# Side-chain substitutions in a minibinder for ribosome-binding factor A

The target is ribosome-binding factor A from Pelobacter propionicus.

Target sequence: MSKRSEKLAETIHETISSILSRGLNDPRIGFVTLTAVDVVEDLSIARIYFTAIGDRDARKNSEAGLNSAKGYLRRELGKVLTIRHIPELIFKYDESQEYGNRIDSILREIATEHDRDDSEHS

Starting binder: SYLRVTINFKNGKSAVFRIYLDAKRENIPPIDPSKIEKITREAEYGEEGHQLVLRVKLLVGGKNRLFTTFRPPTKEEAEKIQVKDVTAEVVSN

Co-folded model of the target and the binder:
Amino acid sequence: MSKRSEKLAETIHETISSILSRGLNDPRIGFVTLTAVDVVEDLSIARIYFTAIGDRDARKNSEAGLNSAKGYLRRELGKVLTIRHIPELIFKYDESQEYGNRIDSILREIATEHDRDDSEHS
Amino acid sequence: SYLRVTINFKNGKSAVFRIYLDAKRENIPPIDPSKIEKITREAEYGEEGHQLVLRVKLLVGGKNRLFTTFRPPTKEEAEKIQVKDVTAEVVSN
């Protein structure tokens, strides 16, 4: 049963999201989505999947910023988690979600009382 | 198929996000839309209003699948737009 690793992954996702919602002092971390967390069976590693919304450099900058924040994030996790060891954090770009998140951000939305979001099919 | 998540703002504008349910990842299975039991969705501004945070939680086969998006509002709308509600629907093709 991987229930323990699944529960830990959910907690890590929520905790990292809370930390990021308060903001990091790193302007490289732009418009990102955390899409999944996968914790290995022995709980030693947490893979945190993300996508970046924006231009071609957004992925590169956000990945760099998230990687530079690993130590800080792991320390903050240690304050919340009640486990014996905090997993190593590995940020992985989520290629599979990139297809869905490409250019549908709020910056491009039609926003009136009559508008529909149907243009994605054309 | 995907989940279309719409953030509706009080000024009548909306933002649309897609979460692809058939996404393939090494150790993370795709989501069967017919097995989604519950969709929890919320959006709020982060500290100082610099980020809009969208949280989506899908209960699938008794397990939670989480998605959290962080983005700033548009320049024009950054300080004037509050979230009205968040809707989500499964879109199949």
């Amino acid at each position: 049963m991987s229930k323990r690793s699944e529960k830990l992954a959910e907690t890590i996702h929520e905790t990292i999201s809370s930390i990021l919602s308060r903001g990091l002092n790193d302007p490289r971390i732009g418009f990102v989505t955390l899409t999944a967390v996968d914790v290995v069976e022995d709980l030693s590693i947490a893979r945190i999947y993300f996508t970046a919304i924006g231009d071609r450099d957004a992925r590169k900058n956000s990945e760099a910023g998230l990687n530079s924040a690993k130590g800080y994030l792991r320390r903050e996790l240690g304050k919340v988690l009640t486990i014996r060891h905090i997993p190593e954090l590995i940020f992985k770009y989520d290629e599979s979600q990139e297809y869905g998140n490409r250019i549908d951000s709020i910056l491009r939305e039609i926003a009136t009382e009559h508008d529909r979001d149907d243009s994605e099919h054309s | 198929s995907y989940l279309r998540v719409t953030i509706n703002f009080k000024n009548g504008k909306s933002a649309v996000f897609r979460i692809y349910l058939d996404a393939k990842r090494e150790n993370i299975p795709p989501i069967d839309p017919s097995k989604i039991e519950k969709i929890t969705r919320e959006a709020e501004y982060g500290e100082e209003g610099h980020q809009l945070v969208l949280r989506v939680k899908l209960l699938v086969g008794g397990k939670n699948r989480l998605f959290t998006t962080f983005r700033p509002p548009t320049k024009e709308e950054a300080e004037k737009i509050q979230v009205k509600d968040v809707t989500a629907e499964v879109v199949s093709n």

Every structure here is computed, and every binding outcome is a prediction from a modeled interface rather than a measurement.

## I81Y

What happens when binder loop residue I81 becomes tyrosine? The substitution is predicted to stabilize the complex and is carried forward. Neither side chain holds a lasting contact with the target, and binder E47 loses its contact with target R22, so the contacts do not explain the gain.

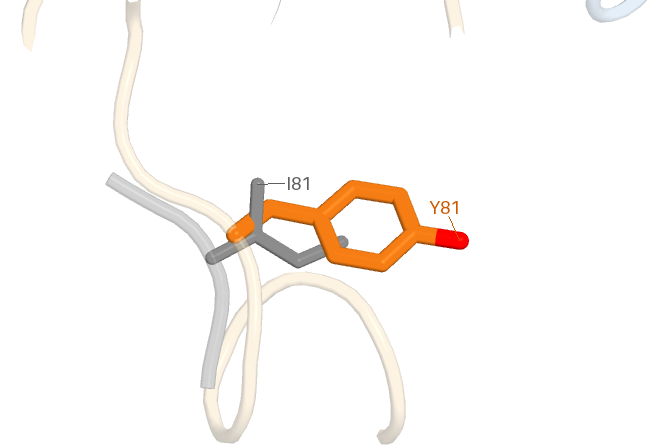
I81Y, with the old side chain gray and the new one orange; target residues, blue in close-ups, are too distant to draw. Here and below, any dashes link polar atoms that lie close in one sampled model; some don't hold up in repeat predictions, and the text doesn't count them.

## Q51F

How does a ring fare in place of binder Q51, on strand 4? Predicted binding is weaker than for the best design so far, so Q51 stays. Glutamine only grazes target L20, S21 and G23, whereas phenylalanine rests against them. However, the binder moves, and its F17, Y20 and K63 lose packing contacts, which may outweigh the local gain.

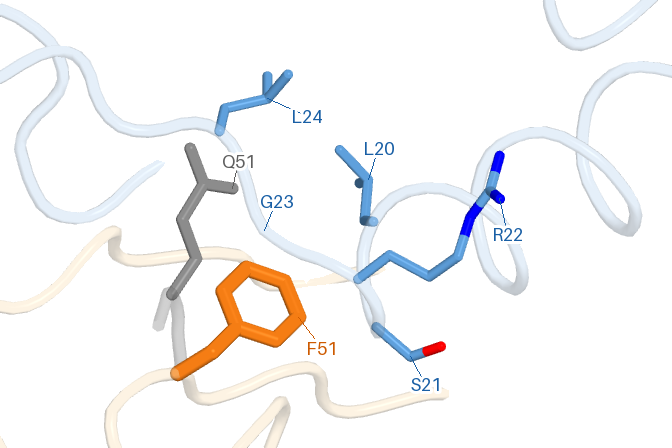
Q51F near target L20, S21 and G23, with the old binder overlaid on the new pose.

## V16M

What about methionine at binder position 16, on strand 2? This step is predicted to destabilize the complex and is dropped. Valine brushes target R102, I103 and D104; methionine finds no steady partner, and the repositioned binder loses the contact between its F17 and target F31. Beta-branched valine may support the strand better.

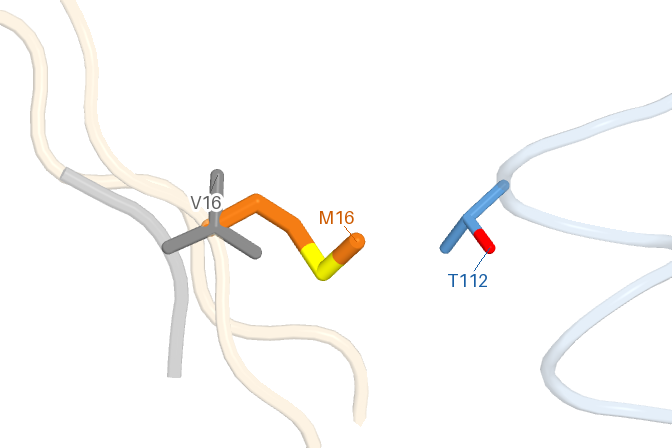
V16M near target T112, with the old binder overlaid on the new pose.

## R25L+F67N+R71F

What if two binder arginines turn hydrophobic while a phenylalanine turns polar? The variant is predicted to bind far more weakly and is discarded. Beforehand, binder R25 forms a salt bridge with target D94, while binder F67 and R71 lie against target T35 and F31, respectively. Afterward, the binder cannot be placed reliably, and no single substitution can take the blame.

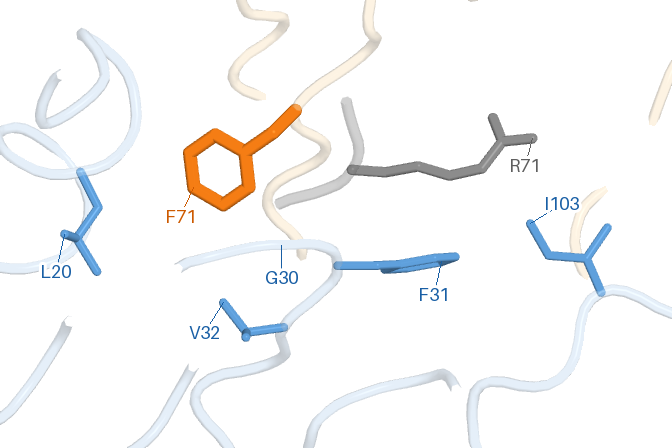
R71F near target G30, F31 and V32, with the variant overlaid on the earlier pose.

## K13Q+F67N+R71Q

How do neutral amides serve at these three binder positions? They are predicted to destabilize the complex greatly, and none is kept. Binder K13 only skims target I106 to begin with, while binder F67 and R71 press against target T35 and F31. Again no dependable arrangement emerges. Both this step and the previous one alter positions 67 and 71, casting suspicion on that pair without separating them.

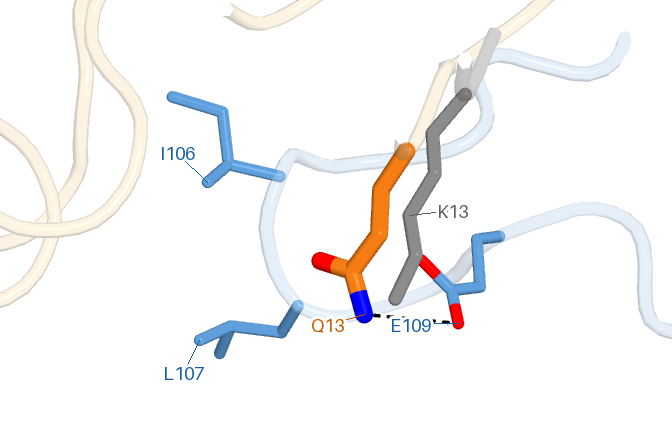
K13Q near target I106, L107 and E109.

## F17I

Does it matter whether binder position 17 is aromatic or aliphatic? With isoleucine, the design is predicted to bind more weakly, so F17 remains. Its ring lies against target F31, whereas isoleucine just reaches target T33. The binder also shifts, and its F70 loses contact with target S17 and S21. Hydrophobicity alone seems insufficient here; shape probably matters.

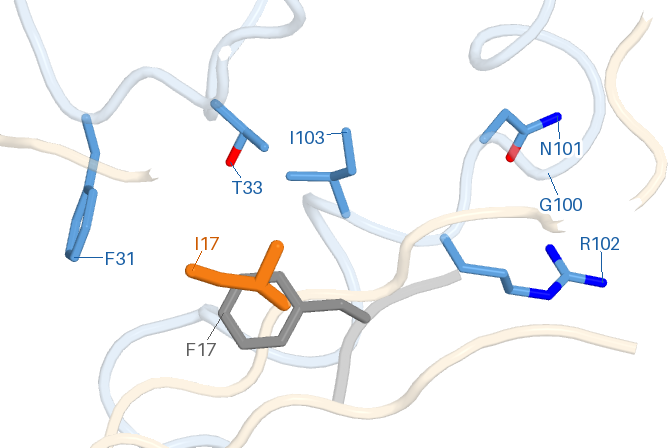
F17I with target residues including F31 and T33.

## A15N+F17W+F67L

What comes of a larger ring at 17, together with asparagine at 15 and leucine at 67? Much weaker binding is predicted, and the best design so far stands. Binder position 15 stays clear of the target. In an altered pose, binder W17 meets target I53 instead of F31, and binder L67 touches target T33 as well as T35. Leaving F31 may contribute, but the effects are entangled.

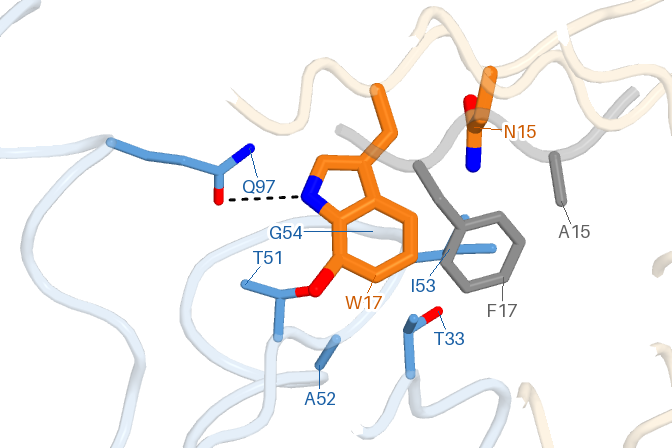
F17W and A15N near target T33, I53 and Q97, with the old binder overlaid on the new pose.

## R25Y

How does tyrosine compare with arginine at binder loop position 25? It is predicted to destabilize the complex, so R25 stays. Tyrosine still lies against target Y49 and D94 and hydrogen-bonds to D94, but being neutral, it cannot keep the salt bridge. As the binder resettles, its E26 pairs with target R47, while its I28 leaves target A36 and Y49. A positive charge probably suits this acidic spot better.

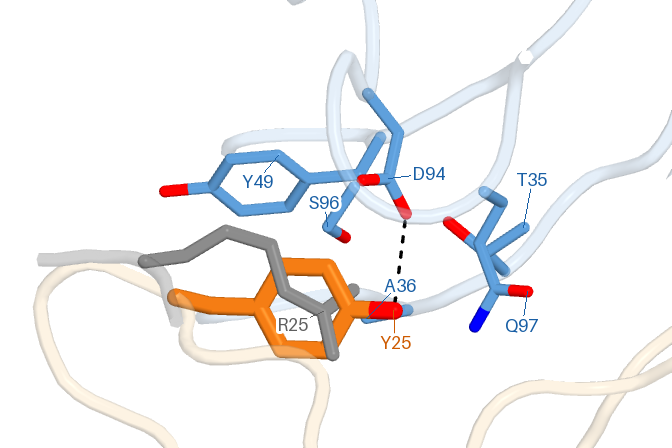
R25Y near target A36, Y49 and D94.

## F70N

What happens with a small amide at binder position 70, on strand 5? Predicted binding becomes far weaker, and F70 is retained. Its ring nestles among target S17, L20, S21, V32 and L34, and its backbone hydrogen-bonds to that of V32. Asparagine preserves the backbone bond but none of the packing, suggesting that filling this partly hydrophobic patch matters greatly.

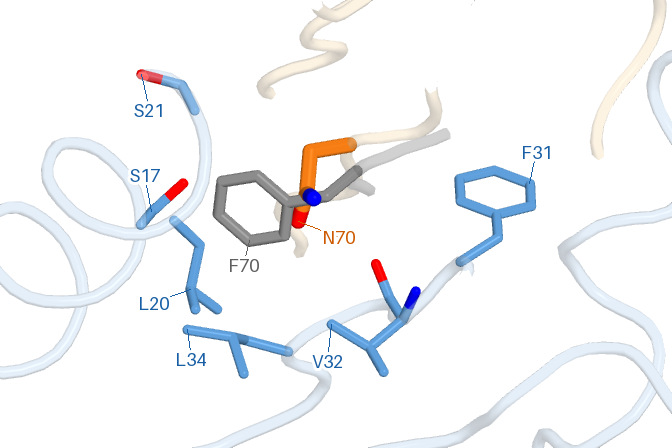
F70N among target S17, L20, S21, V32 and L34.

## T68I+F70S+R71D

And if strand 5 takes isoleucine, serine and aspartate together? The complex is predicted to be much less stable, so all three are set aside. Originally, binder T68 hydrogen-bonds to target S17, binder F70 fills its patch, and binder R71 leans on target F31. The variant has no trustworthy placement. Losing the ring is a plausible cause, given F70N, though the lost hydroxyl and reversed charge may contribute.

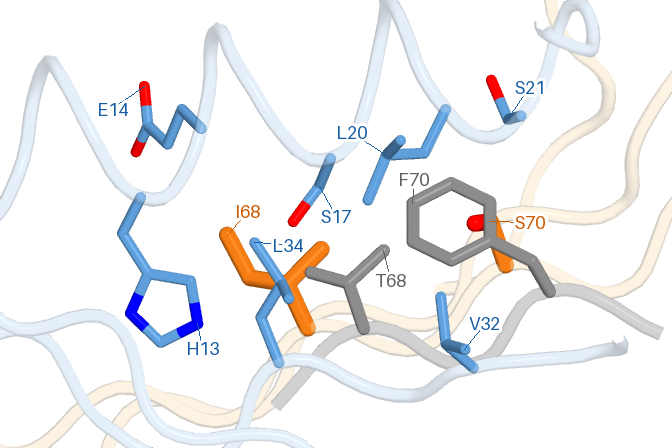
F70S and T68I near target H13, S17, L20 and L34.

## F70P

What does proline do at binder position 70? It is predicted to destabilize the complex severely and is not adopted. Proline still touches target S17, L20 and S21, but loses V32 and L34 as the binder moves. The backbone bond to target V32 also disappears, plausibly because proline has no amide hydrogen and fits poorly into paired strands.

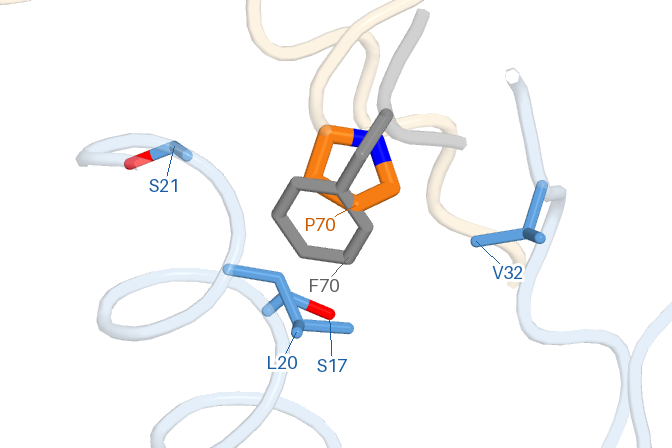
F70P near target S17, L20, S21 and V32, with the old binder overlaid on the new pose.

## N64H+F67L+F70I

Suppose binder F67 and F70 become aliphatic and N64 becomes histidine: what then? This design is predicted to bind much more weakly and goes no further. Binder H64 hydrogen-bonds to target E14, where asparagine reached E10. Binder L67 only grazes target H13 and L34, and binder I70 only skims target F31 and V32. The smaller side chains may cover this surface poorly, although none is tested alone.

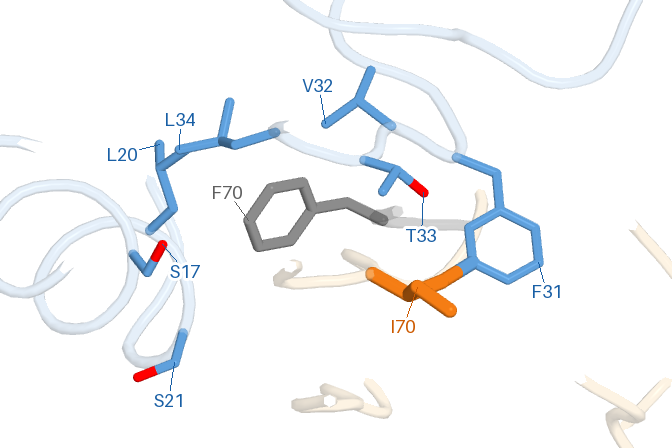
F70I near target L20, F31, V32 and L34.

## F17L+R18N+F67Y

How do two substitutions on strand 2 combine with an added hydroxyl at 67? They are predicted to weaken binding sharply and are left behind. Binder L17 loses target F31, and binder N18 lacks the backbone hydrogen bond and packing that arginine makes with target G100. Binder Y67 still rests on target T35, so the contacts point toward strand 2 without proving it responsible.

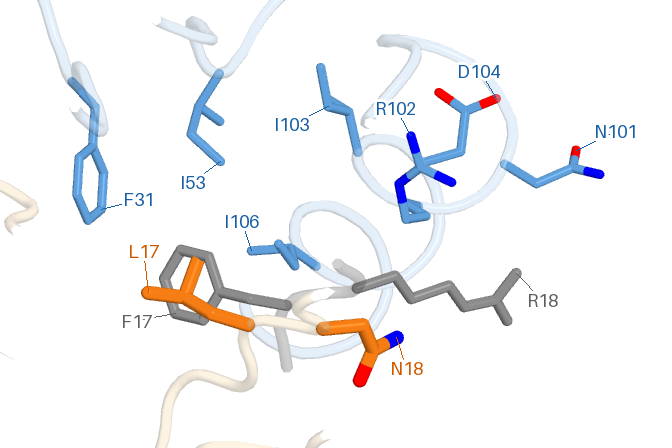
R18N and F17L near target F31, R102 and I106.

## I19N+A23S+L66K

What follows when three nonpolar binder residues become polar? The step is predicted to destabilize the complex, leaving the best design so far unchanged. Binder position 19 remains marginal, binder S23 hydrogen-bonds to target D94 and S96, and binder K66 trades leucine's packing against target H13 and E14 for a salt bridge to E14. Meanwhile, binder K57 loses its own bridge to E14, and binder N64 releases target E10. The new polar bonds may largely displace existing ones.

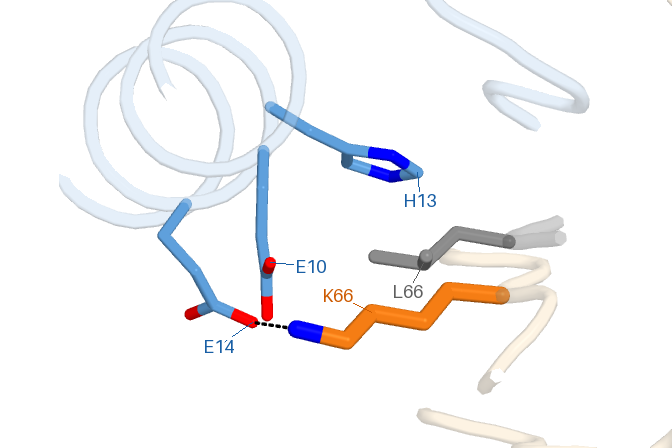
L66K near target E10, H13 and E14.

## I19F

What about phenylalanine at binder position 19, on strand 2? The design is predicted to bind more tightly and becomes the best design so far. Isoleucine lightly touches target Q97; phenylalanine brushes both T33 and Q97. Such faint contacts do not explain the improvement.

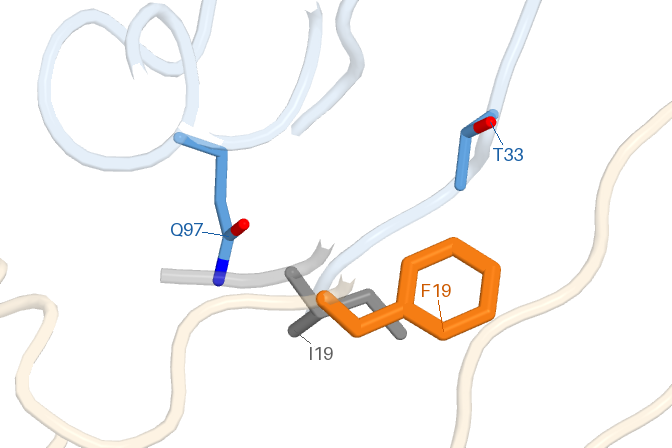
I19F near target T33 and Q97.

## F9R+G46S+P73M

How does the binder respond to arginine at 9, serine at 46 and methionine at 73? Together they are predicted to stabilize the complex, and all are kept. Binder R9 hydrogen-bonds to the backbone of target R116, where phenylalanine had no lasting contact. Binder S46 bonds to the backbone of target S21, which glycine only grazed, while binder position 73 stays off the target. The binder also shifts, pairing its G49 backbone with that of target R22. These bonds may explain the gain, but no substitution earns individual credit.

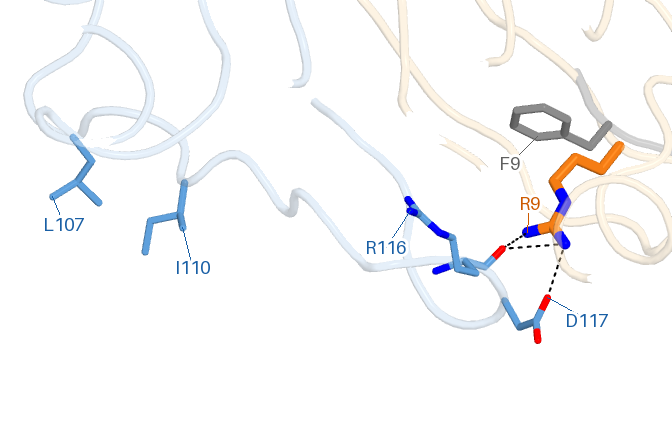
F9R near target L107, I110, R116 and D117.

## F9R+I19F+G46S+P73M+I81Y

Which design comes out best overall? The one carrying these five substitutions, which is predicted to bind far more tightly than the start and has a confidently modeled interface.

Final binder: SYLRVTINRKNGKSAVFRFYLDAKRENIPPIDPSKIEKITREAEYSEEGHQLVLRVKLLVGGKNRLFTTFRPMTKEEAEKYQVKDVTAEVVSN

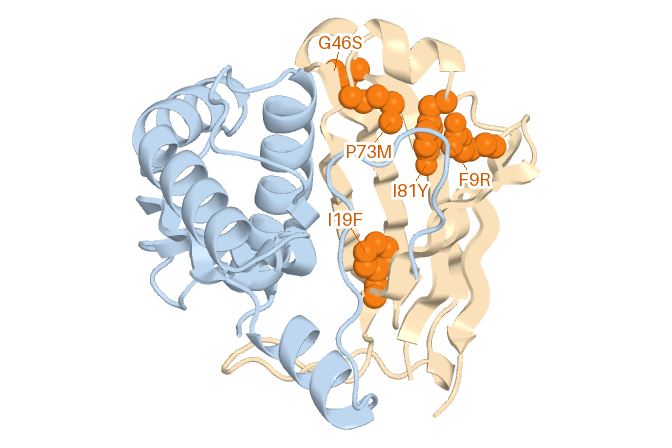
The final complex, with the target pale blue, the binder pale orange and side chains that differ from the start as orange spheres.

So what does this target want from a binder? The predictions favor an interface built around binder strand 5, where T68 and F70 pair with the backbone of target L34 and V32. Phenylalanine at 70 has the strongest support, since asparagine and proline each bring a large predicted loss alone. Keeping binder L66, F67, T68 and R71 also looks prudent, although they change only in combinations.

Around that strand, the predictions favor phenylalanine at binder 17 against target F31, positively charged arginine at binder 25 beside target D94, and, in the binder's strands, valine over methionine at 16 and glutamine over phenylalanine at 51. They also favor aromatic binder residues at 19 and 81, for unclear reasons, and binder R9, S46 and M73 as a group.

They disfavor shrinking the ring at binder 70, interrupting the backbone pairing, and adding local contacts at the expense of established ones elsewhere.